Target, the ASCH domain-containing protein from Thermoprotei: MLKRLVFKLDYAGKILSGEKVTTIRMHASVREGDIVEVYVGHARVGKALITRVVKKRLSEVSDEEARLDGFRSREELIRALGKIYGKKRVEGDPEVYIIEFKLL

Starting binder, a nanobody (VHH) numbered sequentially along the chain: QVKLEESGGGLVQAGGSLRLSCAASERSVVDYVMAWFRQAPGAEREFVAVILPGDGRTYYADSVKGRFTISRDNAKVTVYLQMNNLKREDTAVYFCAVHNVNDDNGPSPNGWYWGQGTQVTVSS

Folding the sequences together gives this model.
């Protein structure tokens, strides 16, 4: 069975348009070269190739990396992560994985 | 069943070049994603390069960018890896791999069909 990347339905437009080409998560089970299934909500939209996986502190994530993740700025990304993981966790400067993917 | 045959591996001095080839048994593979991976002794298999069907877009691991070039010849159903400016860190068994985007079935957990591998050894 292929591994999955699952996204909230809210990201459908950004993923399909190519505006969002990464996902930033606190845990990663995927590696460079993996072929994965991509879900937006409950809908399978296709497969992706994982082209890069980088681990770094959230404080080291740049505005450019945030834009590749589909946000206007690092600040917008931080707010979004705070909604997902909790503000206290995000303020602790956790390690995150930047997972770059290419829809096939 | 897709069969892949790698060739072109061997012993080379640091700074040298090698060209790997991988021929596929079935013509349908011209529509597949084609890739190279490598595995050094004691390490996990790692991604090296990929070439997509259609427009032929390519992606490379950071460690090989600028030194390695993946290409394909659809008439021969063959993928190549040109390796330049080889380093001791490039010593590994190199595996050809292909994936059918339209088929979720495959012989391995990550959806790739794998070749047997070809040894590349870079000496100082």
């Amino acid at each position: 069975m292929l591994k999955r990347l699952v996204f909230k339905l809210d990201y459908a437009g950004k993923i399909l348009s190519g505006e969002k080409v990464t996902t930033i998560r606190m845990h990663a089970s995927v590696r460079e070269g993996d072929i994965v299934e991509v879900y937006v909500g409950h809908a399978r939209v296709g497969k992706a190739l994982i082209t890069r996986v980088v681990k770094k502190r959230l404080s080291e994530v740049s505005d450019e990396e945030a834009r590749l993740d589909g946000f206007r700025s690092r600040e917008e990304l931080i707010r979004a992560l705070g909604k997902i993981y909790g503000k206290k966790r995000v303020e602790g400067d956790p390690e995150v994985y930047i997972i770059e993917f290419k829809l096939l | 069943q897709v069969k892949l045959e790698e060739s072109g591996g061997g012993l080379v001095q640091a700074g040298g070049s090698l060209r790997l080839s991988c021929a596929a048994s079935e013509r349908s593979v011209v529509d597949y994603v084609m890739a190279w991976f490598r595995q050094a002794p004691g390490a996990e298999r790692e991604f090296v390069a990929v070439i997509l069907p259609g427009d032929g877009r390519t992606y490379y691991a950071d460690s090989v960018k600028g030194r390695f070039t993946i290409s394909r010849d659809n008439a021969k159903v063959t993928v190549y890896l040109q390796m330049n400016n080889l380093k001791r860190e490039d010593t590994a068994v190199y595996f050809c791999a292909v994936h059918n985007v339209n088929d979720d079935n495959g012989p391995s957990p990550n959806g790739w069909y794998w070749g047997q591998g070809t040894q590349v050894t870079v000496s100082s």

The structures and effects described here are computed, not measured; they are likely, but nobody has verified them.

Trial 1 made the edit Asn100Ser/Val101His in CDR3, and the edited binder was predicted to bind the target far less strongly than the starting design, which therefore stayed as the template. In the template, Asn100 only grazed the target's Lys47, while Val101 made a backbone hydrogen bond to Lys47 and rested its side chain against the target's Leu104. The model could not place the edited binder reliably, so its new contacts are unknown. Histidine is more polar than valine and probably suited greasy Leu104 less well, though the two edits were not separated.

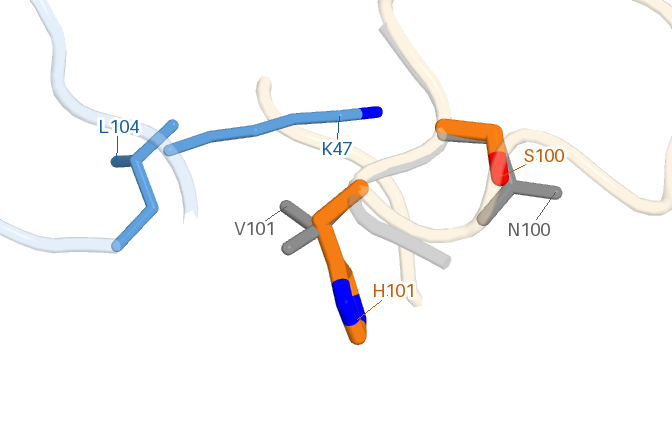
Close-up of Asn100Ser/Val101His, with the old side chains in gray, the new ones in orange and the target's Lys47 and Leu104 in blue. In every panel, a dashed line is a polar contact in that particular model; only those that persist from model to model count as bonds in the text.

Trial 2 made the edit Leu52Arg in CDR2. Computed scoring against the target placed it far below the template, which did not change. Leu52 had a slight contact with the target's Leu104, and after the edit no dependable placement was found. Arginine brought a positive charge to a patch that already holds the target's Lys102, so repulsion is a plausible reason for the drop.

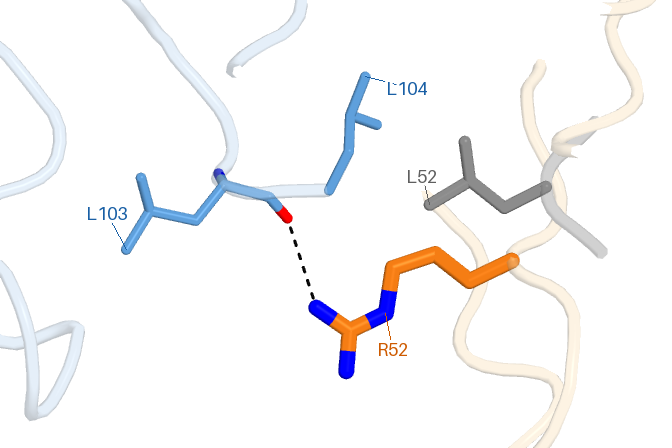
Close-up of Leu52Arg, with the target's Leu103 and Leu104 drawn.

Trial 3 made the edit Arg57Glu/Val101Gln, one change in CDR2 and one in CDR3. What happened to predicted binding was that it went down by a large margin, and the template was kept. Arg57 sat near the target's Lys102, positive beside positive, so a glutamate there looks sensible on charge alone. Val101 still had its backbone hydrogen bond to Lys47 and its packing against Leu104. The edited pose was not trustworthy. Polar glutamine may have been a poor partner for Leu104, but the pair hides which edit did the harm.

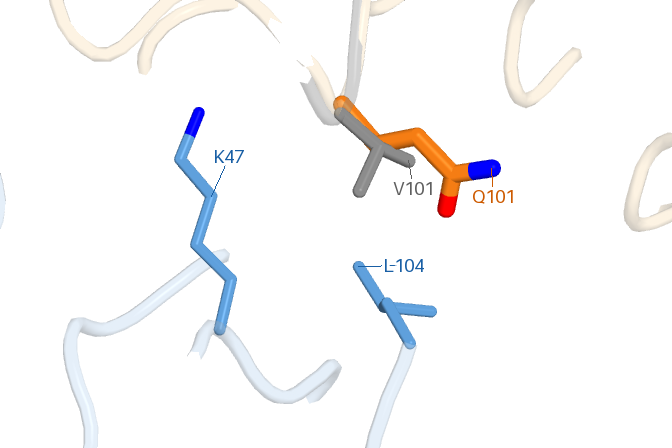
Close-up of Val101Gln, with the target's Lys47 and Leu104 drawn.

Trial 4 made the edit Val29Ala/Gly106Ser, in CDR1 and CDR3, and the edited binder was predicted to bind the target more strongly. It became the new template. Neither residue had a lasting contact with the target before the edit, and neither gained one after it. The contacts therefore do not explain the improvement, and nothing shows how it divides between the two edits.

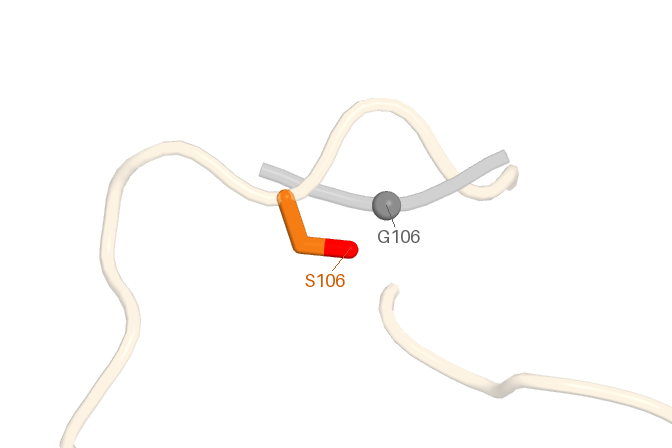
Close-up of Gly106Ser; no target residue is close enough to be drawn.

Trial 5 made the edit Leu52Tyr/Asp104Glu, in CDR2 and CDR3. Computed scoring placed it far below the template, which stayed in use. In this template Leu52 packed against Leu104 of the target, and Asp104 formed salt bridges with the target's Arg44 and Lys47. Glutamate keeps the negative charge but is longer, and tyrosine is much bulkier than leucine. Either change in size could have upset the fit; the edited pose was too uncertain to tell.

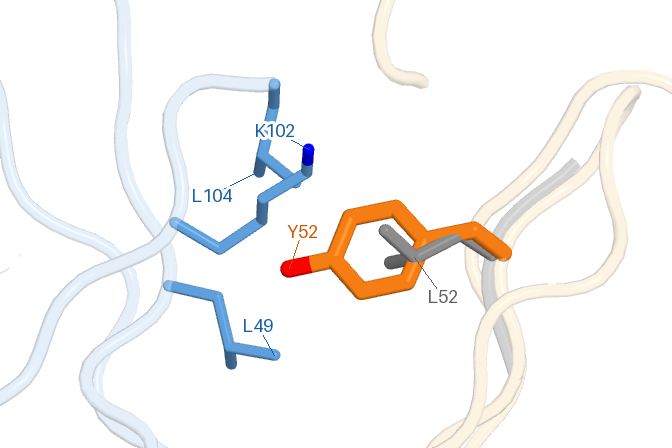
Close-up of Leu52Tyr, with the variant laid onto the earlier design's pose and the target's Leu49, Lys102 and Leu104 drawn.

Trial 6 made the edit Val101Ile in CDR3. What happened to predicted binding was that it stayed put, so the template was not replaced. Ile101 kept the backbone hydrogen bond to Lys47 and the packing on Leu104, and it also reached the target's Ile35, where the binder's Val33 now packed too. Against that, Arg45 lost its backbone hydrogen bond to the target's Arg31, and His99 lost its hydrogen bond to Lys47. The extra greasy contact was probably offset by these losses.

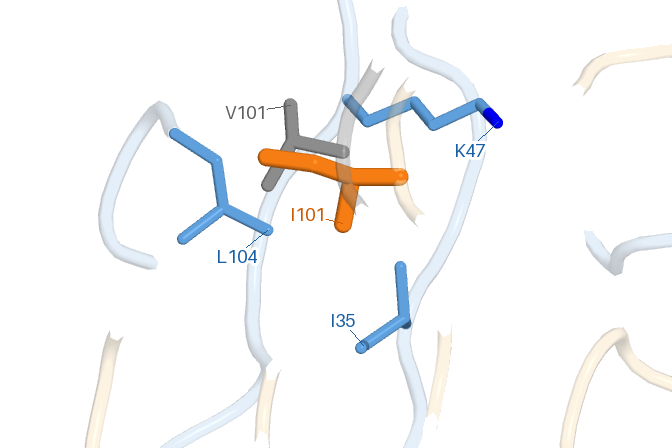
Close-up of Val101Ile, with the target's Ile35, Lys47 and Leu104 drawn.

Trial 7 made the edit Val33Tyr/Asn100Thr, in CDR1 and CDR3, and the edited binder was predicted to bind the target far less strongly. The template was retained. Val33 had no steady contact with the target, and Asn100 had only a slight one with Lys47, so little direct contact was at stake. Tyrosine is far larger than valine and may have crowded the interface, but the pose was unreliable and the edits were tested only together.

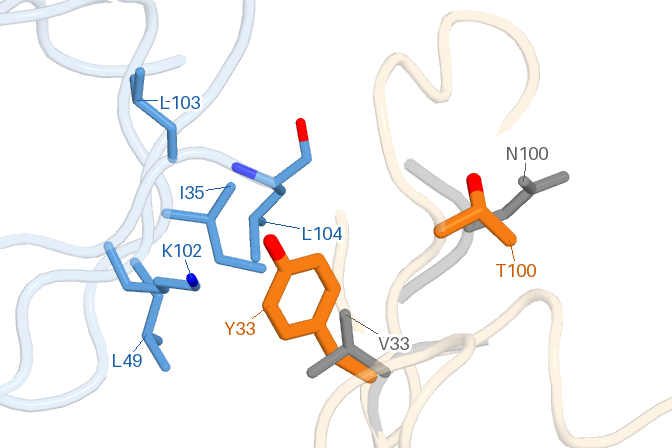
Close-up of Val33Tyr/Asn100Thr, with the variant laid onto the earlier design's pose and the target's Ile35, Leu49, Lys102, Leu103 and Leu104 drawn.

Trial 8 made the edit Leu52Met/Tyr59Gly, both in CDR2. Computed scoring placed it far below the template, which carried on unchanged. Leu52 packed on the target's Leu104, and Tyr59 lay against the target's Thr51 and Lys102. Methionine is still greasy, whereas glycine has no side chain to cover Thr51 and Lys102. Losing the tyrosine is thus the likelier cause, although the trial did not isolate it and the model gave no firm pose.

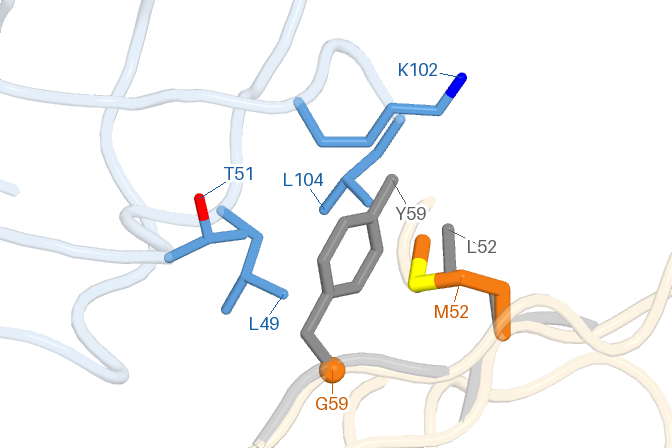
Close-up of Leu52Met/Tyr59Gly, with the variant laid onto the earlier design's pose and the target's Leu49, Thr51, Lys102 and Leu104 drawn.

Trial 9 made the edit Pro109Ser in CDR3. What happened to predicted binding was that it went up, and the edited binder became the template. Pro109 had no lasting contact with the target, while Ser109 lightly touched the target's Met1, Leu2, Lys3 and Ile35. Next to it, Asn110 gained a hydrogen bond, backbone to backbone, with Ile35. Arg45 lost its backbone hydrogen bond to Arg31. Replacing rigid proline may have let this part of the loop settle closer to the target.

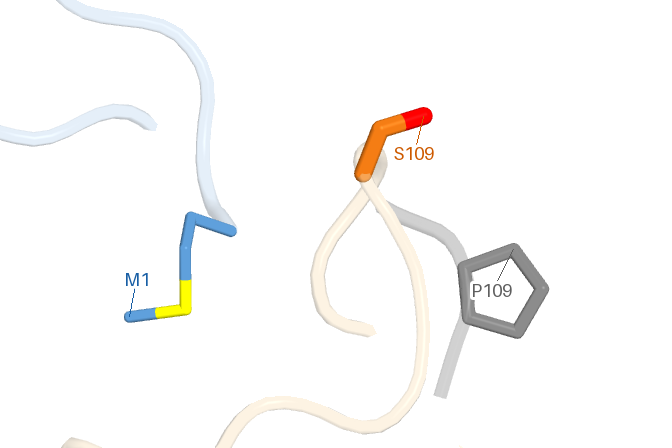
Close-up of Pro109Ser, with the old binder laid onto the new pose and the target's Met1 drawn.

Trial 10 made the edit Tyr59Leu in CDR2, and the edited binder was predicted to bind the target far less strongly. The template stayed as it was. Tyr59 packed on the target's Thr51 and Lys102, and the model lost confidence in the pose once it was replaced. Leucine is greasy but smaller, with neither an aromatic ring nor a hydroxyl, so it was probably a poor substitute beside a threonine and a charged lysine.

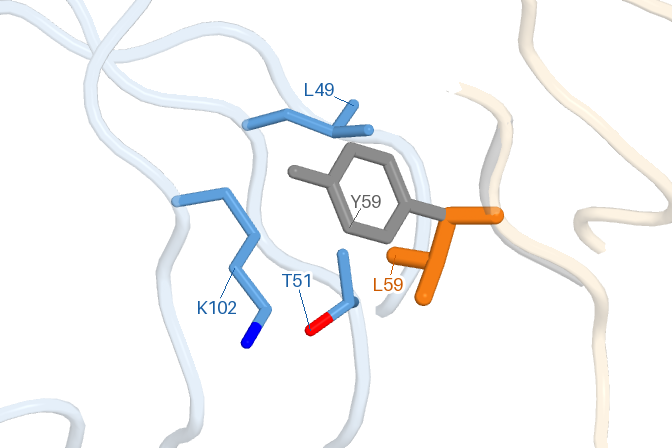
Close-up of Tyr59Leu, with the variant laid onto the earlier design's pose and the target's Leu49, Thr51 and Lys102 drawn.

Trial 11 made the edit His99Ile in CDR3. Computed scoring placed it far below the template, which was kept. His99 did two jobs, packing against the target's Ile35 and Lys47 and forming a hydrogen bond to Lys47. Isoleucine could still offer a greasy surface to Ile35, but its side chain cannot hydrogen bond. That loss is a likely reason for the fall, though no reliable pose was available to check it.

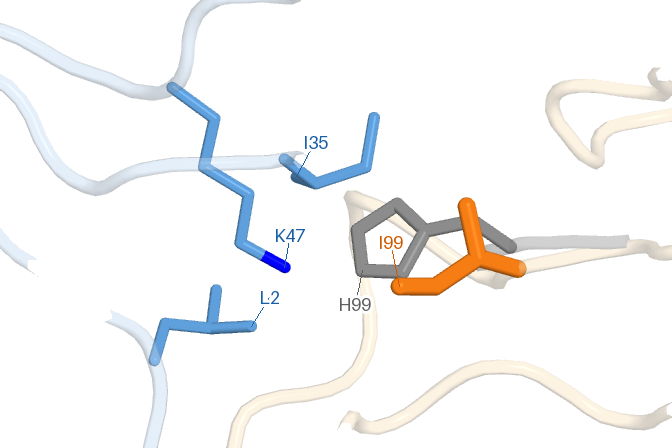
Close-up of His99Ile, with the variant laid onto the earlier design's pose and the target's Leu2, Ile35 and Lys47 drawn.

Trial 12 made the edit Tyr59Leu/Asp104Thr, in CDR2 and CDR3. What happened to predicted binding was that it went down sharply, leaving the template in place. Tyr59 again packed on Thr51 and Lys102, while Asp104 in this template only skimmed the target's Met1 and Arg44. Tyr59Leu alone had already brought a large predicted drop, so this result says little about Asp104Thr. Threonine does give up the negative charge near Arg44, which is unlikely to have helped.

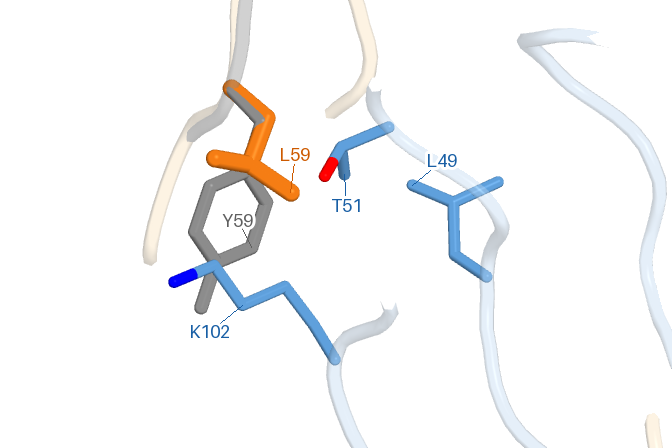
Close-up of Tyr59Leu, with the variant laid onto the earlier design's pose and the target's Leu49, Thr51 and Lys102 drawn.

Trial 13 made the edit Asn102Trp in CDR3, and the edited binder was predicted to bind the target far less strongly. The template did not move. Position 102 had no steady contact with the target as asparagine or as tryptophan, so direct contacts do not explain the drop. Tryptophan is much larger, and it may have disturbed the loop around it.

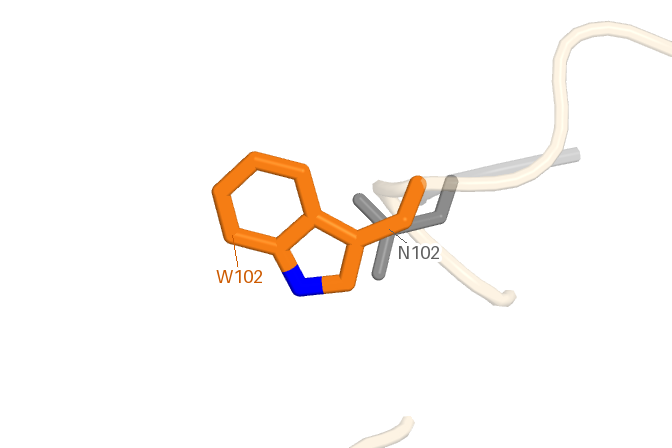
Close-up of Asn102Trp; no target residue is close enough to be drawn.

Trial 14 made the edit Leu52Tyr/Ser109Pro, in CDR2 and CDR3. Computed scoring placed it far below the template, which remained in use. The second change undid the edit adopted in trial 9 and its light contacts with Met1, Leu2, Lys3 and Ile35. The first replaced a leucine that packed on Leu104 with a bulkier, more polar residue. Both probably cost something, but their shares cannot be divided, and the pose was not dependable.

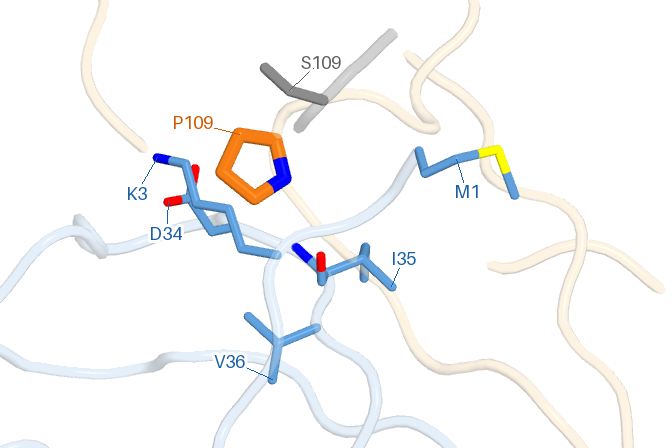
Close-up of Ser109Pro, with the variant laid onto the earlier design's pose and the target's Met1, Lys3, Asp34, Ile35 and Val36 drawn.

Trial 15 made the edit Trp112Ile in CDR3. What happened to predicted binding was that it went down by a wide margin, and the template was retained. The side chain of Trp112 made a hydrogen bond to the backbone of the target's Gly33 and packed on Ile35. Isoleucine is smaller and cannot make that bond, which probably accounts for much of the loss, although the model offered no firm pose for the variant.

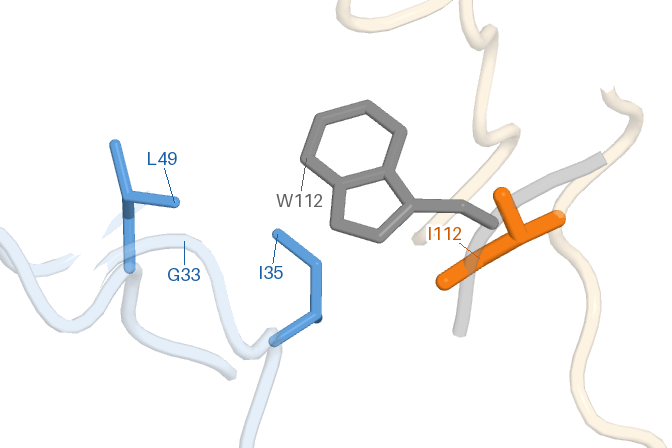
Close-up of Trp112Ile, with the variant laid onto the earlier design's pose and the target's Gly33, Ile35 and Leu49 drawn.

Trial 16 made the edit Val101Leu/Asn110Asp, both in CDR3, and the edited binder was predicted to bind the target less strongly, a plain drop rather than a large one. The template was kept. Leu101 held its backbone hydrogen bond to Lys47 and packed on both Ile35 and Leu104. Asp110 gave up the backbone bond to Ile35 and only brushed Leu2 and Ile35. Elsewhere, Val50 lost its packing on the target's Leu49, and Asp103 lost its backbone hydrogen bond to Lys47. The bulkier leucine may have shifted its surroundings, but this trial alone could not assign the blame.

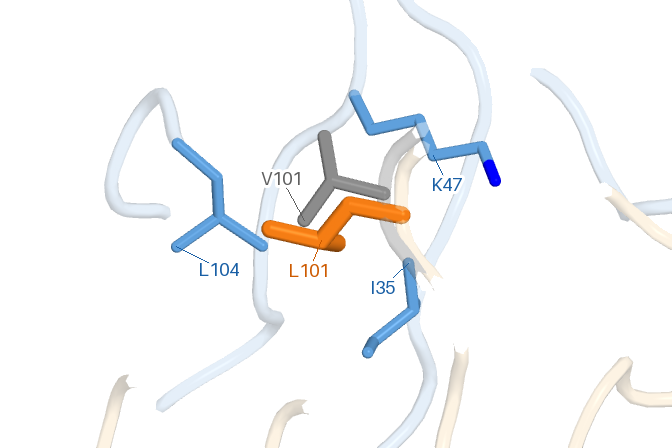
Close-up of Val101Leu, with the target's Ile35, Lys47 and Leu104 drawn.

Trial 17 made the edit Asn110Asp in CDR3, without the change at 101. Computed scoring placed it above the template, and it became the new one. The backbone bond to Ile35 was again replaced by faint contacts with Leu2 and Ile35, while Leu52 now packed on Lys102 and Arg57 came close to that same lysine. The contacts explain the gain only in part; a negative charge may simply suit a target surface rich in lysine and arginine. Set beside trial 16, the result suggests that Val101Leu was the harmful half of that pair.

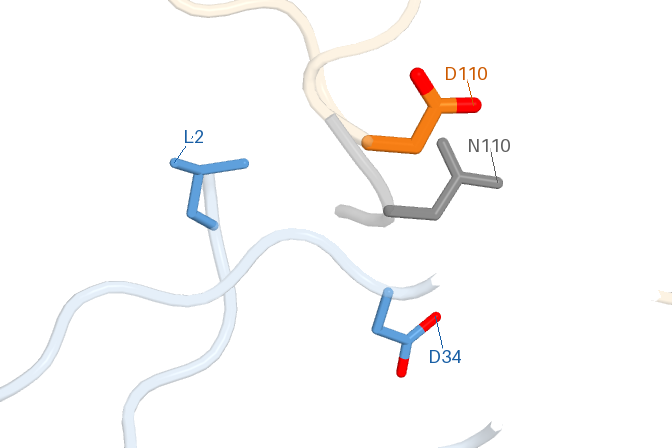
Close-up of Asn110Asp, with the target's Leu2 and Asp34 drawn.

Trial 18 made the edit Val101Pro/Gly111Ala in CDR3. What happened to predicted binding was that it went down heavily, so the template stood. Pro101 kept only a faint contact with Lys47, losing both the backbone hydrogen bond and the packing on Leu104. Ala111 packed on Ile35, where Gly111 had just touched Leu2. The losses at 101 probably outweighed that small gain, though the edits were not tried apart.

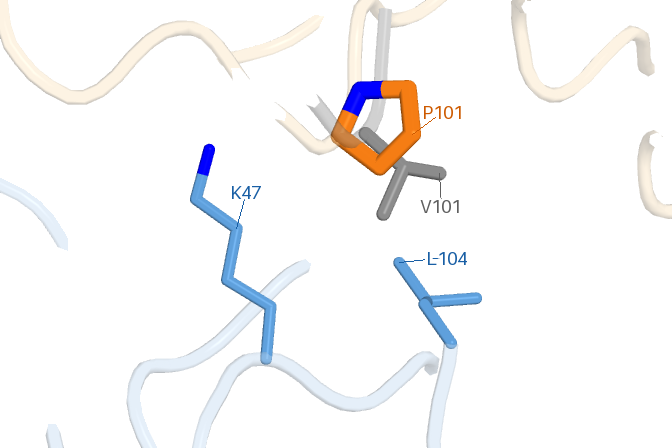
Close-up of Val101Pro, with the target's Lys47 and Leu104 drawn.

Trial 19 made the edit Asp103Ser in CDR3, and the edited binder was predicted to bind the target just as strongly. The template was not replaced. Position 103 met Lys47 through a backbone hydrogen bond, which serine preserved. That probably explains why the change of side chain, even with the loss of a negative charge, mattered so little.

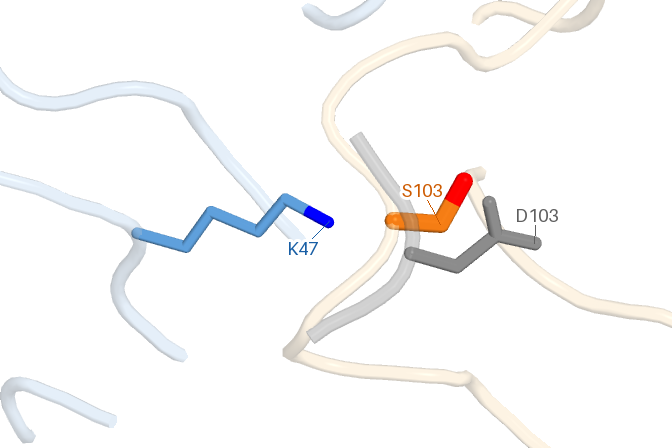
Close-up of Asp103Ser, with the target's Lys47 drawn.

The best design overall was the template from trial 17, which carries Val29Ala/Gly106Ser/Pro109Ser/Asn110Asp and was predicted to bind far more strongly than the starting binder: QVKLEESGGGLVQAGGSLRLSCAASERSAVDYVMAWFRQAPGAEREFVAVILPGDGRTYYADSVKGRFTISRDNAKVTVYLQMNNLKREDTAVYFCAVHNVNDDNSPSSDGWYWGQGTQVTVSS

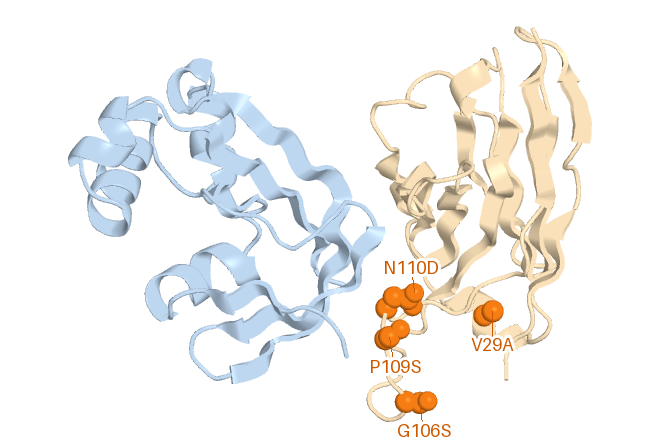
The whole final complex, with the target in pale blue, the binder in pale orange and the side chains that differ from the start as orange spheres.

The predictions favor a binder that covers the target's greasy patch around Ile35, Leu49 and Leu104 while also serving the lysines and arginines around it. Three aromatic side chains look hardest to replace. Position 59 favors tyrosine, against Thr51 and Lys102; position 99 favors histidine, which both packs and hydrogen bonds at Lys47; and position 112 favors tryptophan, for Gly33 and Ile35. An aliphatic residue at any of the three was predicted to cost a great deal.

Position 101 favors valine or isoleucine, with the backbone hydrogen bond to Lys47 intact. Leucine looked worse, and histidine, glutamine and proline all fell far behind, though always alongside another edit. Position 52 favors leucine: arginine failed clearly by itself, while tyrosine and methionine appeared only in losing pairs. At 103 the backbone does the work, so the side chain seems free to vary, at least to serine. An acid at 104 makes sense opposite Arg44, but it was never tested alone.

In the stretch from 109 to 110, serine and then aspartate were favored, and proline at 109 is best avoided. Large residues near the interface also deserve caution, since tryptophan at 102 was costly even without touching the target, and tyrosine at 33 was part of a losing pair. The framework contacts were not tested, but the model relies on Glu44 and Asp62 for salt bridges to the target's Arg31 and Arg52, and on Phe37 and Phe47 for packing around Gly33, so keeping them is the cautious choice.